Mutating a minibinder against a TfoX domain-containing protein

The target, a TfoX domain-containing protein from Bacillota or possibly one domain of it: MMGILSDLPNIGEIVEKQLNDVGITTYEQLKECGSKQAWLKVRAIDPSACIHRLYALEGAILGVKKNQLPIETKAELKNFFNAFSK

The starting binder, 94 residues long: NLEEYLKEYLEFKKYIIKTANEIKELKEKLKNIPTKDRKRYEEAVKEFDEFEKSGEYDKLKKDPGYSMDGLIRIFRAFIYILVRLESILARANA

Here is the predicted structure of the unmutated complex.
Amino acid sequence: MMGILSDLPNIGEIVEKQLNDVGITTYEQLKECGSKQAWLKVRAIDPSACIHRLYALEGAILGVKKNQLPIETKAELKNFFNAFSK
Amino acid sequence: NLEEYLKEYLEFKKYIIKTANEIKELKEKLKNIPTKDRKRYEEAVKEFDEFEKSGEYDKLKKDPGYSMDGLIRIFRAFIYILVRLESILARANA
């Protein structure tokens, strides 16, 4: 099977499989879902998914490495992570 | 700050409503599809139906003062229900 998602930045074979397991198999599906909801779905099957996984998913959608996300974007994602993880 | 809190609050409501709509779609889609997971389907649907019957979801949608902790609790419950239904669909299509 072609690794379409694993061709995206920050997404390896393990994360691609996790996304596939929760019904996300294409870039368009990932983009429509958004990084926040995709992260929650992955966390439902892998409770170890951390904030860096959330950054990775947003970077994949935007086509950039996770450490190159705009600082405003990282701050928004961190606020989401903190609110959910309380 | 207050502006960031309100943004996150409204975003959580939006995601919860989106998730509930996806659950409803999968509930109907899987209702008549042959699957070995019929018991898992019924359990997931029962959990969602109980949230709807309780009135908690209606309060979430209509009450601007619904708590952030309540939003997060319902969001966790709904996303777990959705993932279970998505898994059942994937197995039914295999």

The site was largely helical. On the target, L40, A44, F80, A83 and F84 offered hydrophobic surface, alongside the polar K36, Q37, K41 and E76. The binder met it with helices 1 and 4. Nothing was assayed: all structures and effects on binding were computed. Each variant was compared with the parent sequence, meaning the best design up to that point.

Variant 1. Y15E/Y80D was predicted to make a poorer binder than the parent sequence, with no reliable pose. The binder's Y15 had rested on target K36 and Q37, and its Y80 on target A44. Short carboxylates probably replaced that aromatic packing badly.

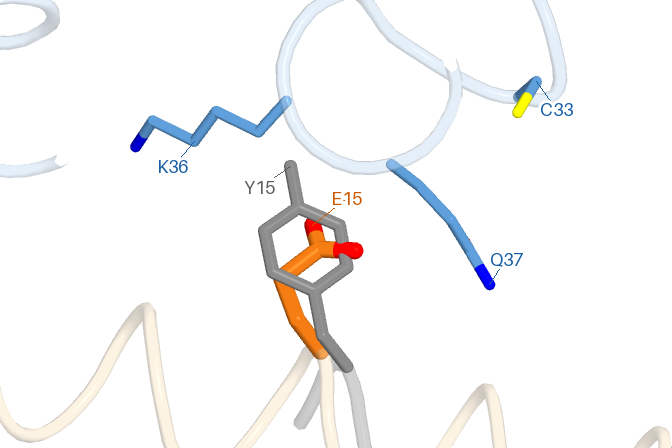
Y15E near target C33, K36 and Q37, with the old side chain gray, the new one orange and target residues blue. Each close-up shows one of several predicted models, with close polar atoms joined by dashes; a bond that most other predictions lack is treated as absent in the text.

Variant 2. E11K/F12P produced looser predicted binding and an uncertain pose. Binder E11 had formed a salt bridge with target K36, while F12 lay against target F80, A83 and F84. Lysine reversed the charge, and proline both removed the ring and probably disturbed helix 1.

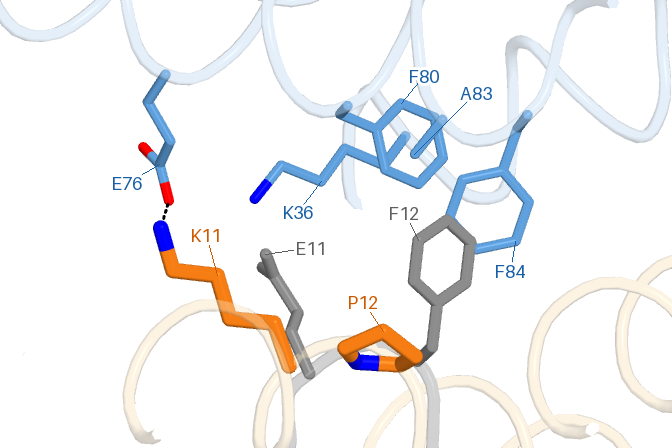
E11K/F12P with target K36, E76, F80, A83 and F84.

Variant 3. With F75W/E86K, binding was expected to decrease, and no convincing complex emerged. Tryptophan may have been too bulky where binder F75 had met target L40. Lysine put a positive charge where binder E86 had paired with target K41.

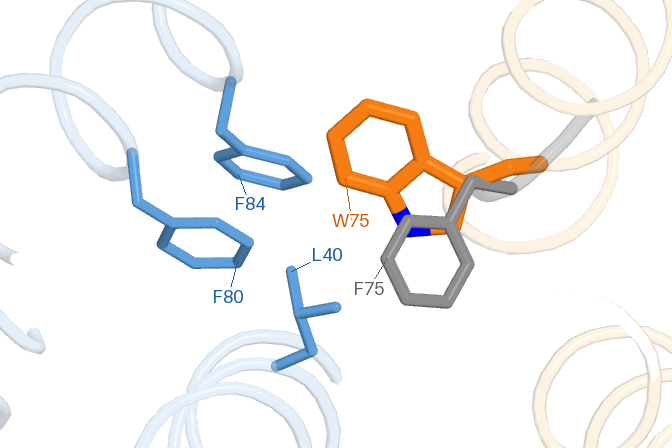
F75W beside target L40, F80 and F84.

Variant 4. The computed verdict on F12W/K18Y was reduced binding, without a dependable pose. Binder K18 had only grazed target E32, C33 and Q37, whereas F12 sat on the target's hydrophobic patch. The larger ring at 12 may have fitted poorly, but the mutations were not separated.

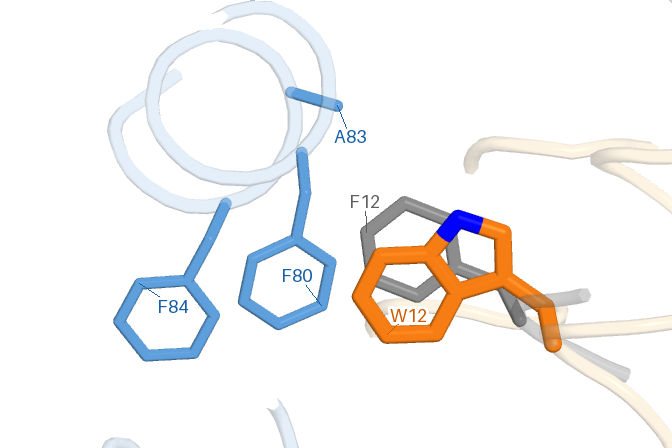
F12W against target F80, A83 and F84.

Variant 5. For E22Q/D69W, modelled binding worsened and the binder's placement became uncertain. Binder E22 had only brushed target Q37 and K41, and D69 target K86. Such marginal contacts did not explain the result.

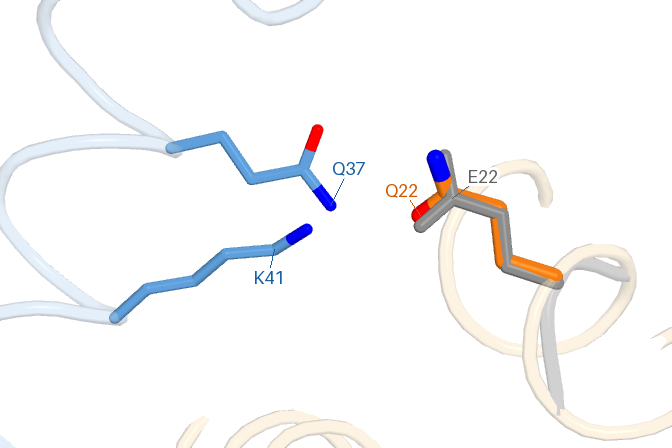
E22Q near target Q37 and K41, with the variant laid onto the earlier design's pose.

Variant 6. E22P/F75Y made a poorer binder in the model, again without a trustworthy pose. Proline, lacking a backbone NH, probably strained helix 1, and tyrosine brought a hydroxyl toward the target's nonpolar L40.

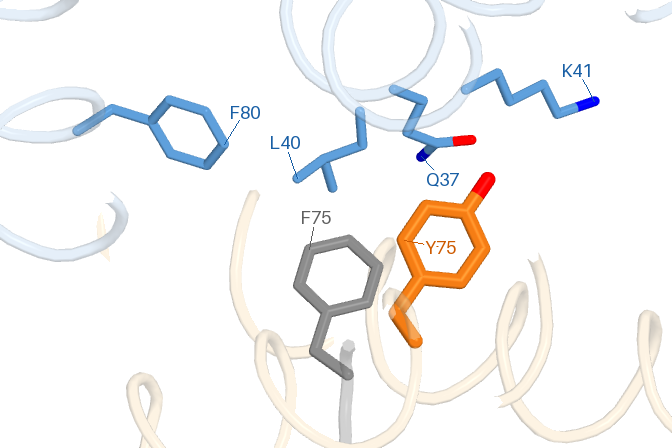
F75Y among target Q37, L40, K41 and F80.

Variant 7. K18L/E86P gave looser predicted binding and no settled pose. Binder K18 had made little contact, so the likelier cause was the proline, which interrupted helix 4 and could not pair with target K41.

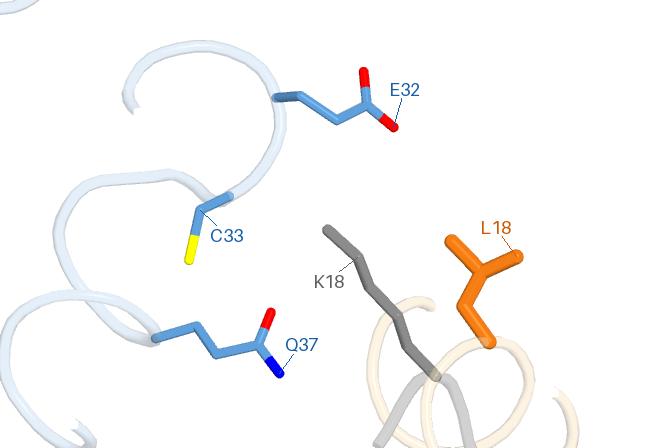
K18L near target E32, C33 and Q37, with the variant laid onto the earlier design's pose.

Variant 8. With E11Y/E22S, binding was expected to fall, and the complex could not be placed reliably. Both mutations removed a binder carboxylate near a target lysine, E11 by K36 and E22 more loosely by K41, which may have weakened electrostatic attraction.

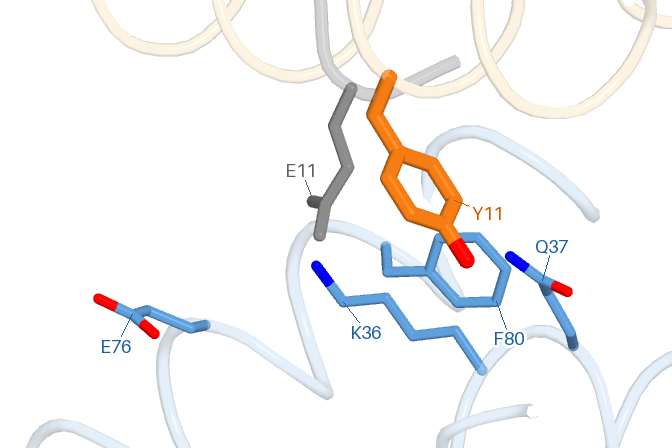
E11Y with target K36, Q37, E76 and F80.

Variant 9. The prediction for Y15E/F75H was reduced binding, with the pose in doubt. The binder's tyrosine over target K36 and Q37 and its phenylalanine on target L40 both gave way to smaller, more polar groups, presumably at a cost in hydrophobic burial.

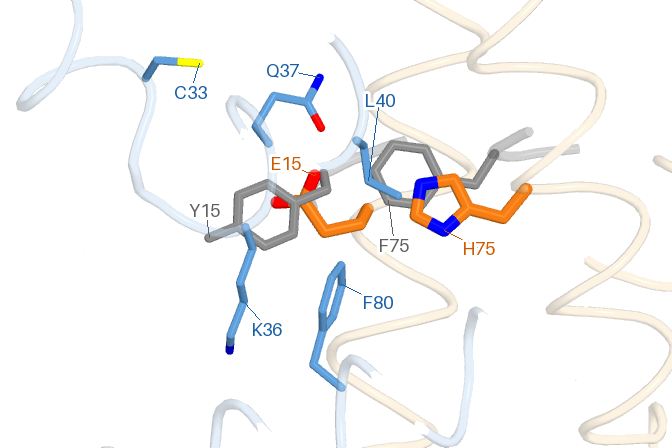
Y15E/F75H with target C33, K36, Q37, L40 and F80.

Variant 10. For E8L/I16V, predicted binding improved greatly. Binder E8 had touched target N79 and F80 but lay near the like-charged E76. Leucine kept the N79 contact without that repulsion, and binder E11 and V83 gained contacts with target F80 and V22, respectively. Position 16 made no steady contact either way, so E8L was the likelier, though unproven, cause. This variant became the parent sequence.

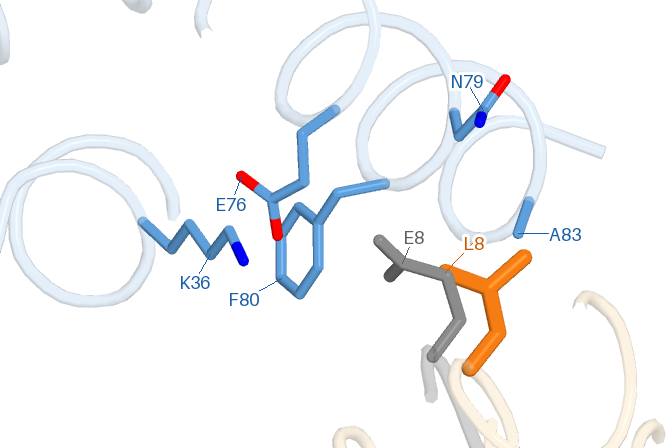
E8L with target K36, E76, N79, F80 and A83.

Variant 11. E11L/L82H was predicted to make a poorer binder than the new parent sequence. Binder L11 still touched target F80 but lost the packing and salt bridge with K36. H82 stayed against target K41, although that lysine's salt bridge to binder E86 disappeared. The lost ion pairs plausibly accounted for the decline.

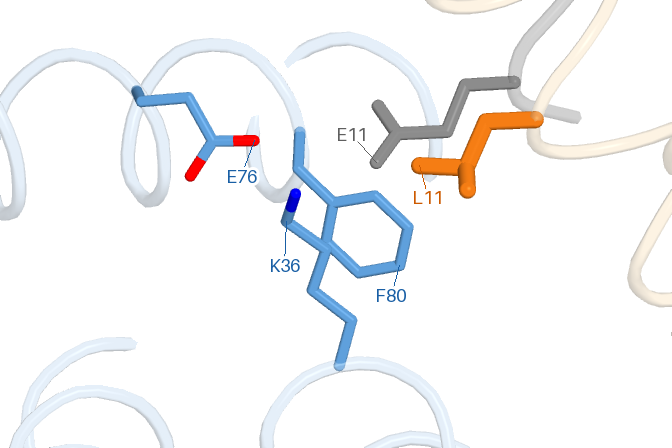
E11L beside target K36, E76 and F80.

Variant 12. R73E/I79L produced tighter computed binding. Binder position 73 had no steady contact before or after. L79 kept isoleucine's contact with target L40 and also reached F84, while binder Y15 gained target L40 and V83 gained target I45. Leucine's different branching may have let the helices seat more closely. Both mutations were carried forward.

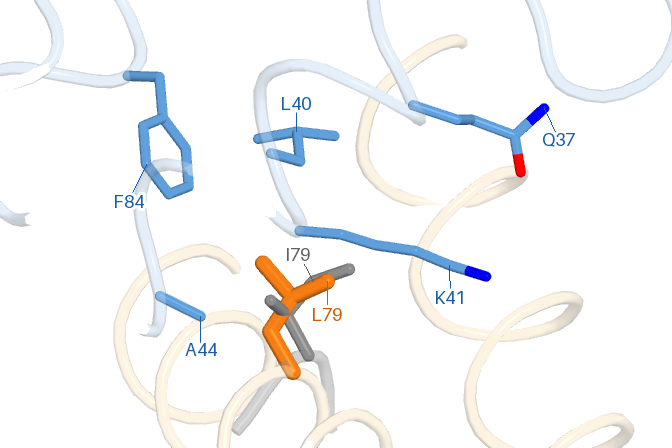
I79L among target Q37, L40, K41, A44 and F84.

Variant 13. With F75L/A90K, binding was expected to increase greatly. Binder L75 covered target L40 and F84, as phenylalanine had, with less bulk. A90 had made no steady contact, whereas K90 formed a salt bridge with target D21, despite the nearby target K17. Elsewhere, binder K7 met target E76, E22 hydrogen-bonded to target Q37, and L79 shifted from target F84 to K41. Either mutation could have driven the gain, and both entered the parent sequence.

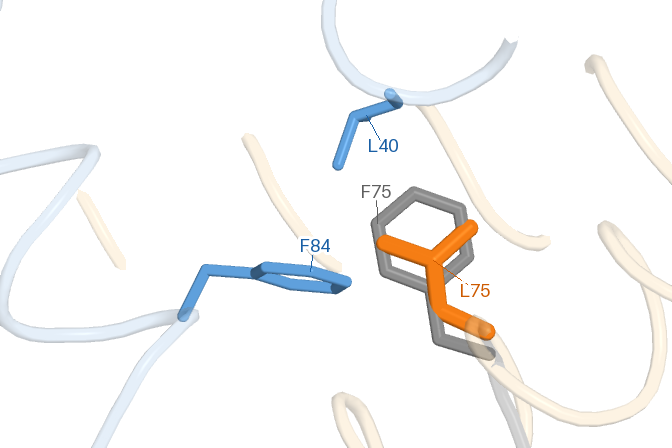
F75L against target L40 and F84.

Variant 14. The modelled verdict on E11Y/E86D was sharply reduced binding. Binder Y11 lay against target K36 but could not form a salt bridge, and the shorter D86 scarcely reached target V22, on which E86 had rested. Binder L79 and L82 also left target K41, suggesting a wider loosening.

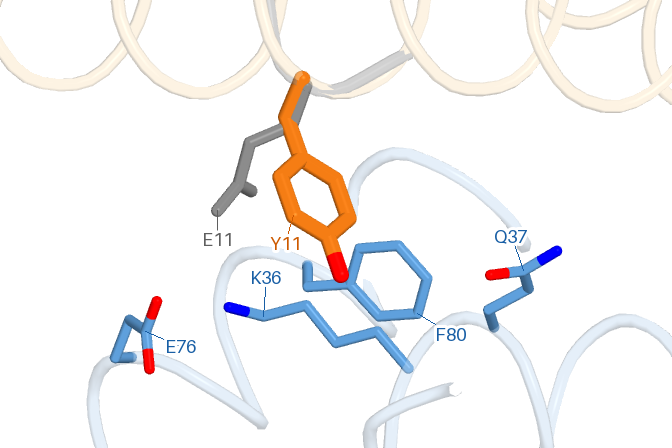
E11Y near target K36, Q37, E76 and F80.

Variant 15. For E11R/L82F, predicted binding held about level. Binder R11 switched salt-bridge partners from target K36 to E76 and touched F80, while F82 added target V22 to its K41 contact. However, binder K7 lost its salt bridge to target E76, and E22 its hydrogen bond to target Q37. Gains and losses apparently cancelled, and the parent sequence was retained.

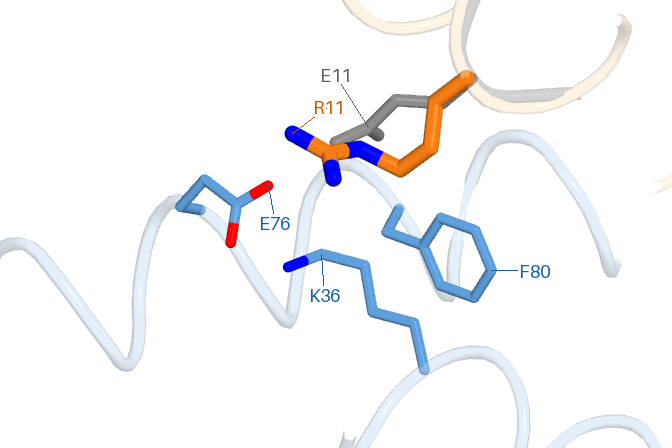
E11R with target K36, E76 and F80.

Variant 16. E11W/I72V made a far poorer binder in the model. Binder W11 spread across target K36, Q37, L40 and F80, and V72 still met target F84. Yet the salt bridges from binder positions 7 and 11 vanished, and Y15 lost target K36. Broader packing seemingly could not replace charge pairing.

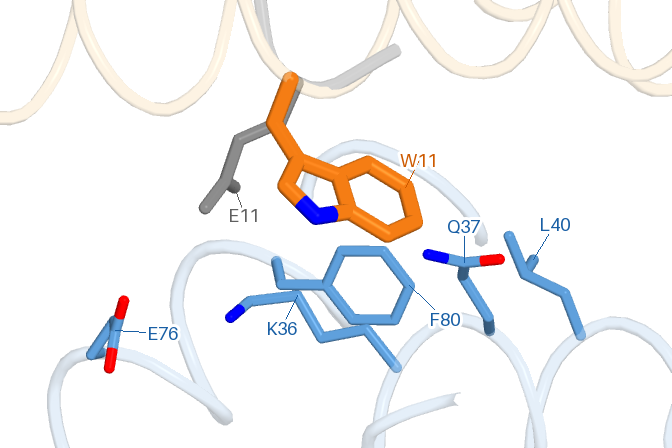
W11 of the E11W mutation among target K36, Q37, L40, E76 and F80.

Variant 17. Y15E/L79V gave looser predicted binding. Binder Y15 had spanned target K36, Q37, L40 and F80, but glutamate retained only F80. V79 kept target L40 and lost K41. Binder K18 moved its hydrogen bonding from target Q37 to the backbone of E32 and C33, which apparently did not offset the thinner packing.

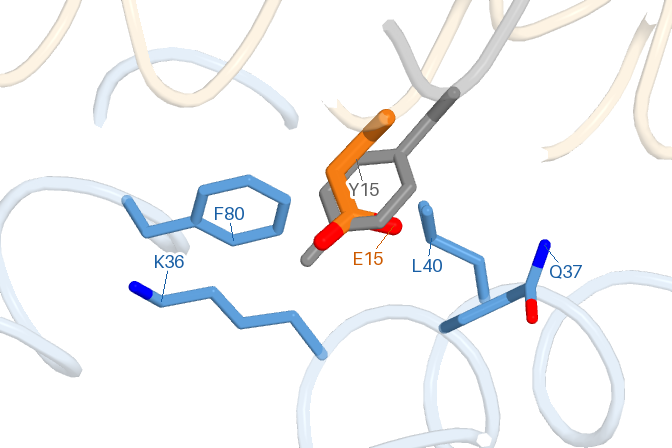
Y15E beside target K36, Q37, L40 and F80.

Variant 18. With E22I/K90M, binding was expected to decrease. Binder E22 had hydrogen-bonded to target Q37 and paired with K41, whereas isoleucine made no steady contact. M90 touched target D21 but lacked the charge for a salt bridge. Binder E86 regained its pairing with target K41, seemingly too little compensation.

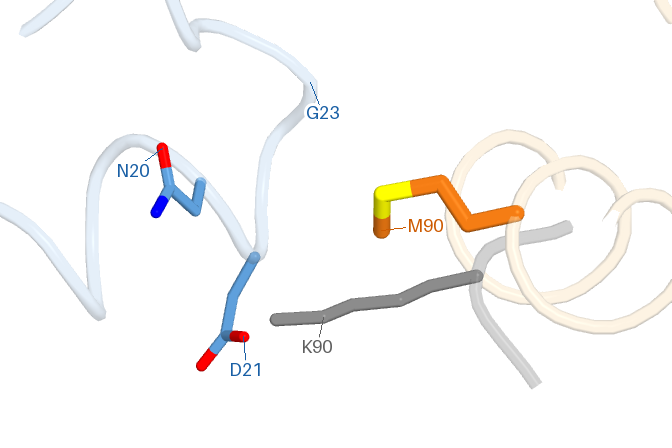
K90M near target N20, D21 and G23.

Variant 19. The computed verdict on L8K/L79K was greatly reduced binding, with no credible pose. Binder L8 had lain on target N79 and F80, and binder L79 on target L40 and K41. Both became charged, and the lysine at 79 probably faced burial beside another positive charge.

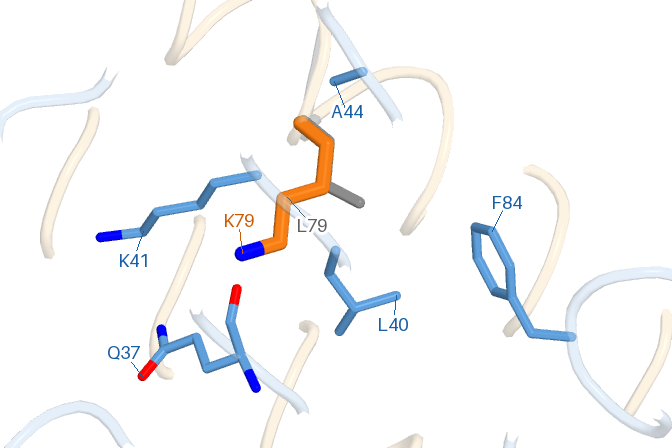
L79K with target Q37, L40, K41, A44 and F84, the variant laid onto the earlier design's pose.

The best design was variant 13, carrying E8L/I16V/R73E/F75L/I79L/A90K. It had a confidently modelled interface and was predicted to bind far better than the start.

Its sequence: NLEEYLKLYLEFKKYVIKTANEIKELKEKLKNIPTKDRKRYEEAVKEFDEFEKSGEYDKLKKDPGYSMDGLIEILRAFLYILVRLESILKRANA

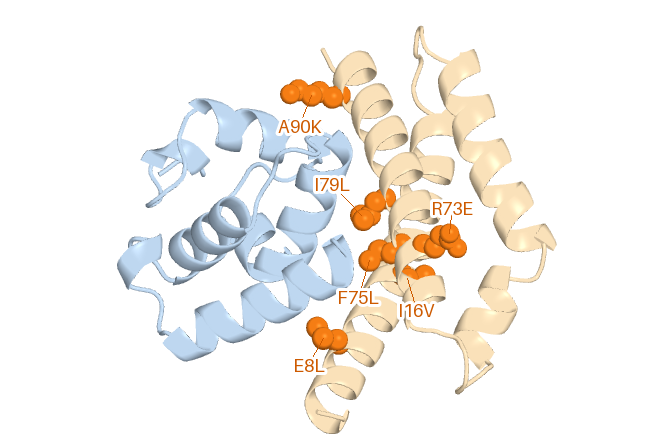
The final complex, with the target pale blue, the binder pale orange and side chains that differ from the start as orange spheres.

The predictions favored a hydrophobic center bordered by matched charges, although paired mutations left individual contributions uncertain. On binder helix 1, they favored leucine at 8 against target N79 and F80, phenylalanine at 12 on target F80, A83 and F84, and tyrosine at 15 across target K36, Q37, L40 and F80. On helix 4, leucines at 75 and 79 suited the surface around target L40. Binder I72 and R76 covered target F84, with R76 hydrogen-bonding to its backbone, while L82, V83 and E86 met target K41, A44/I45 and V22, respectively.

At the border, the favored binder residues were K7 for target E76, E11 for target K36, E22 for target Q37 and K41, and K90 for target D21. Arginine at 11 was tolerated alongside L82F. The predictions argued against helical prolines, uncharged residues at 11, larger or more polar rings at 75, and charged replacements at 15 or 79.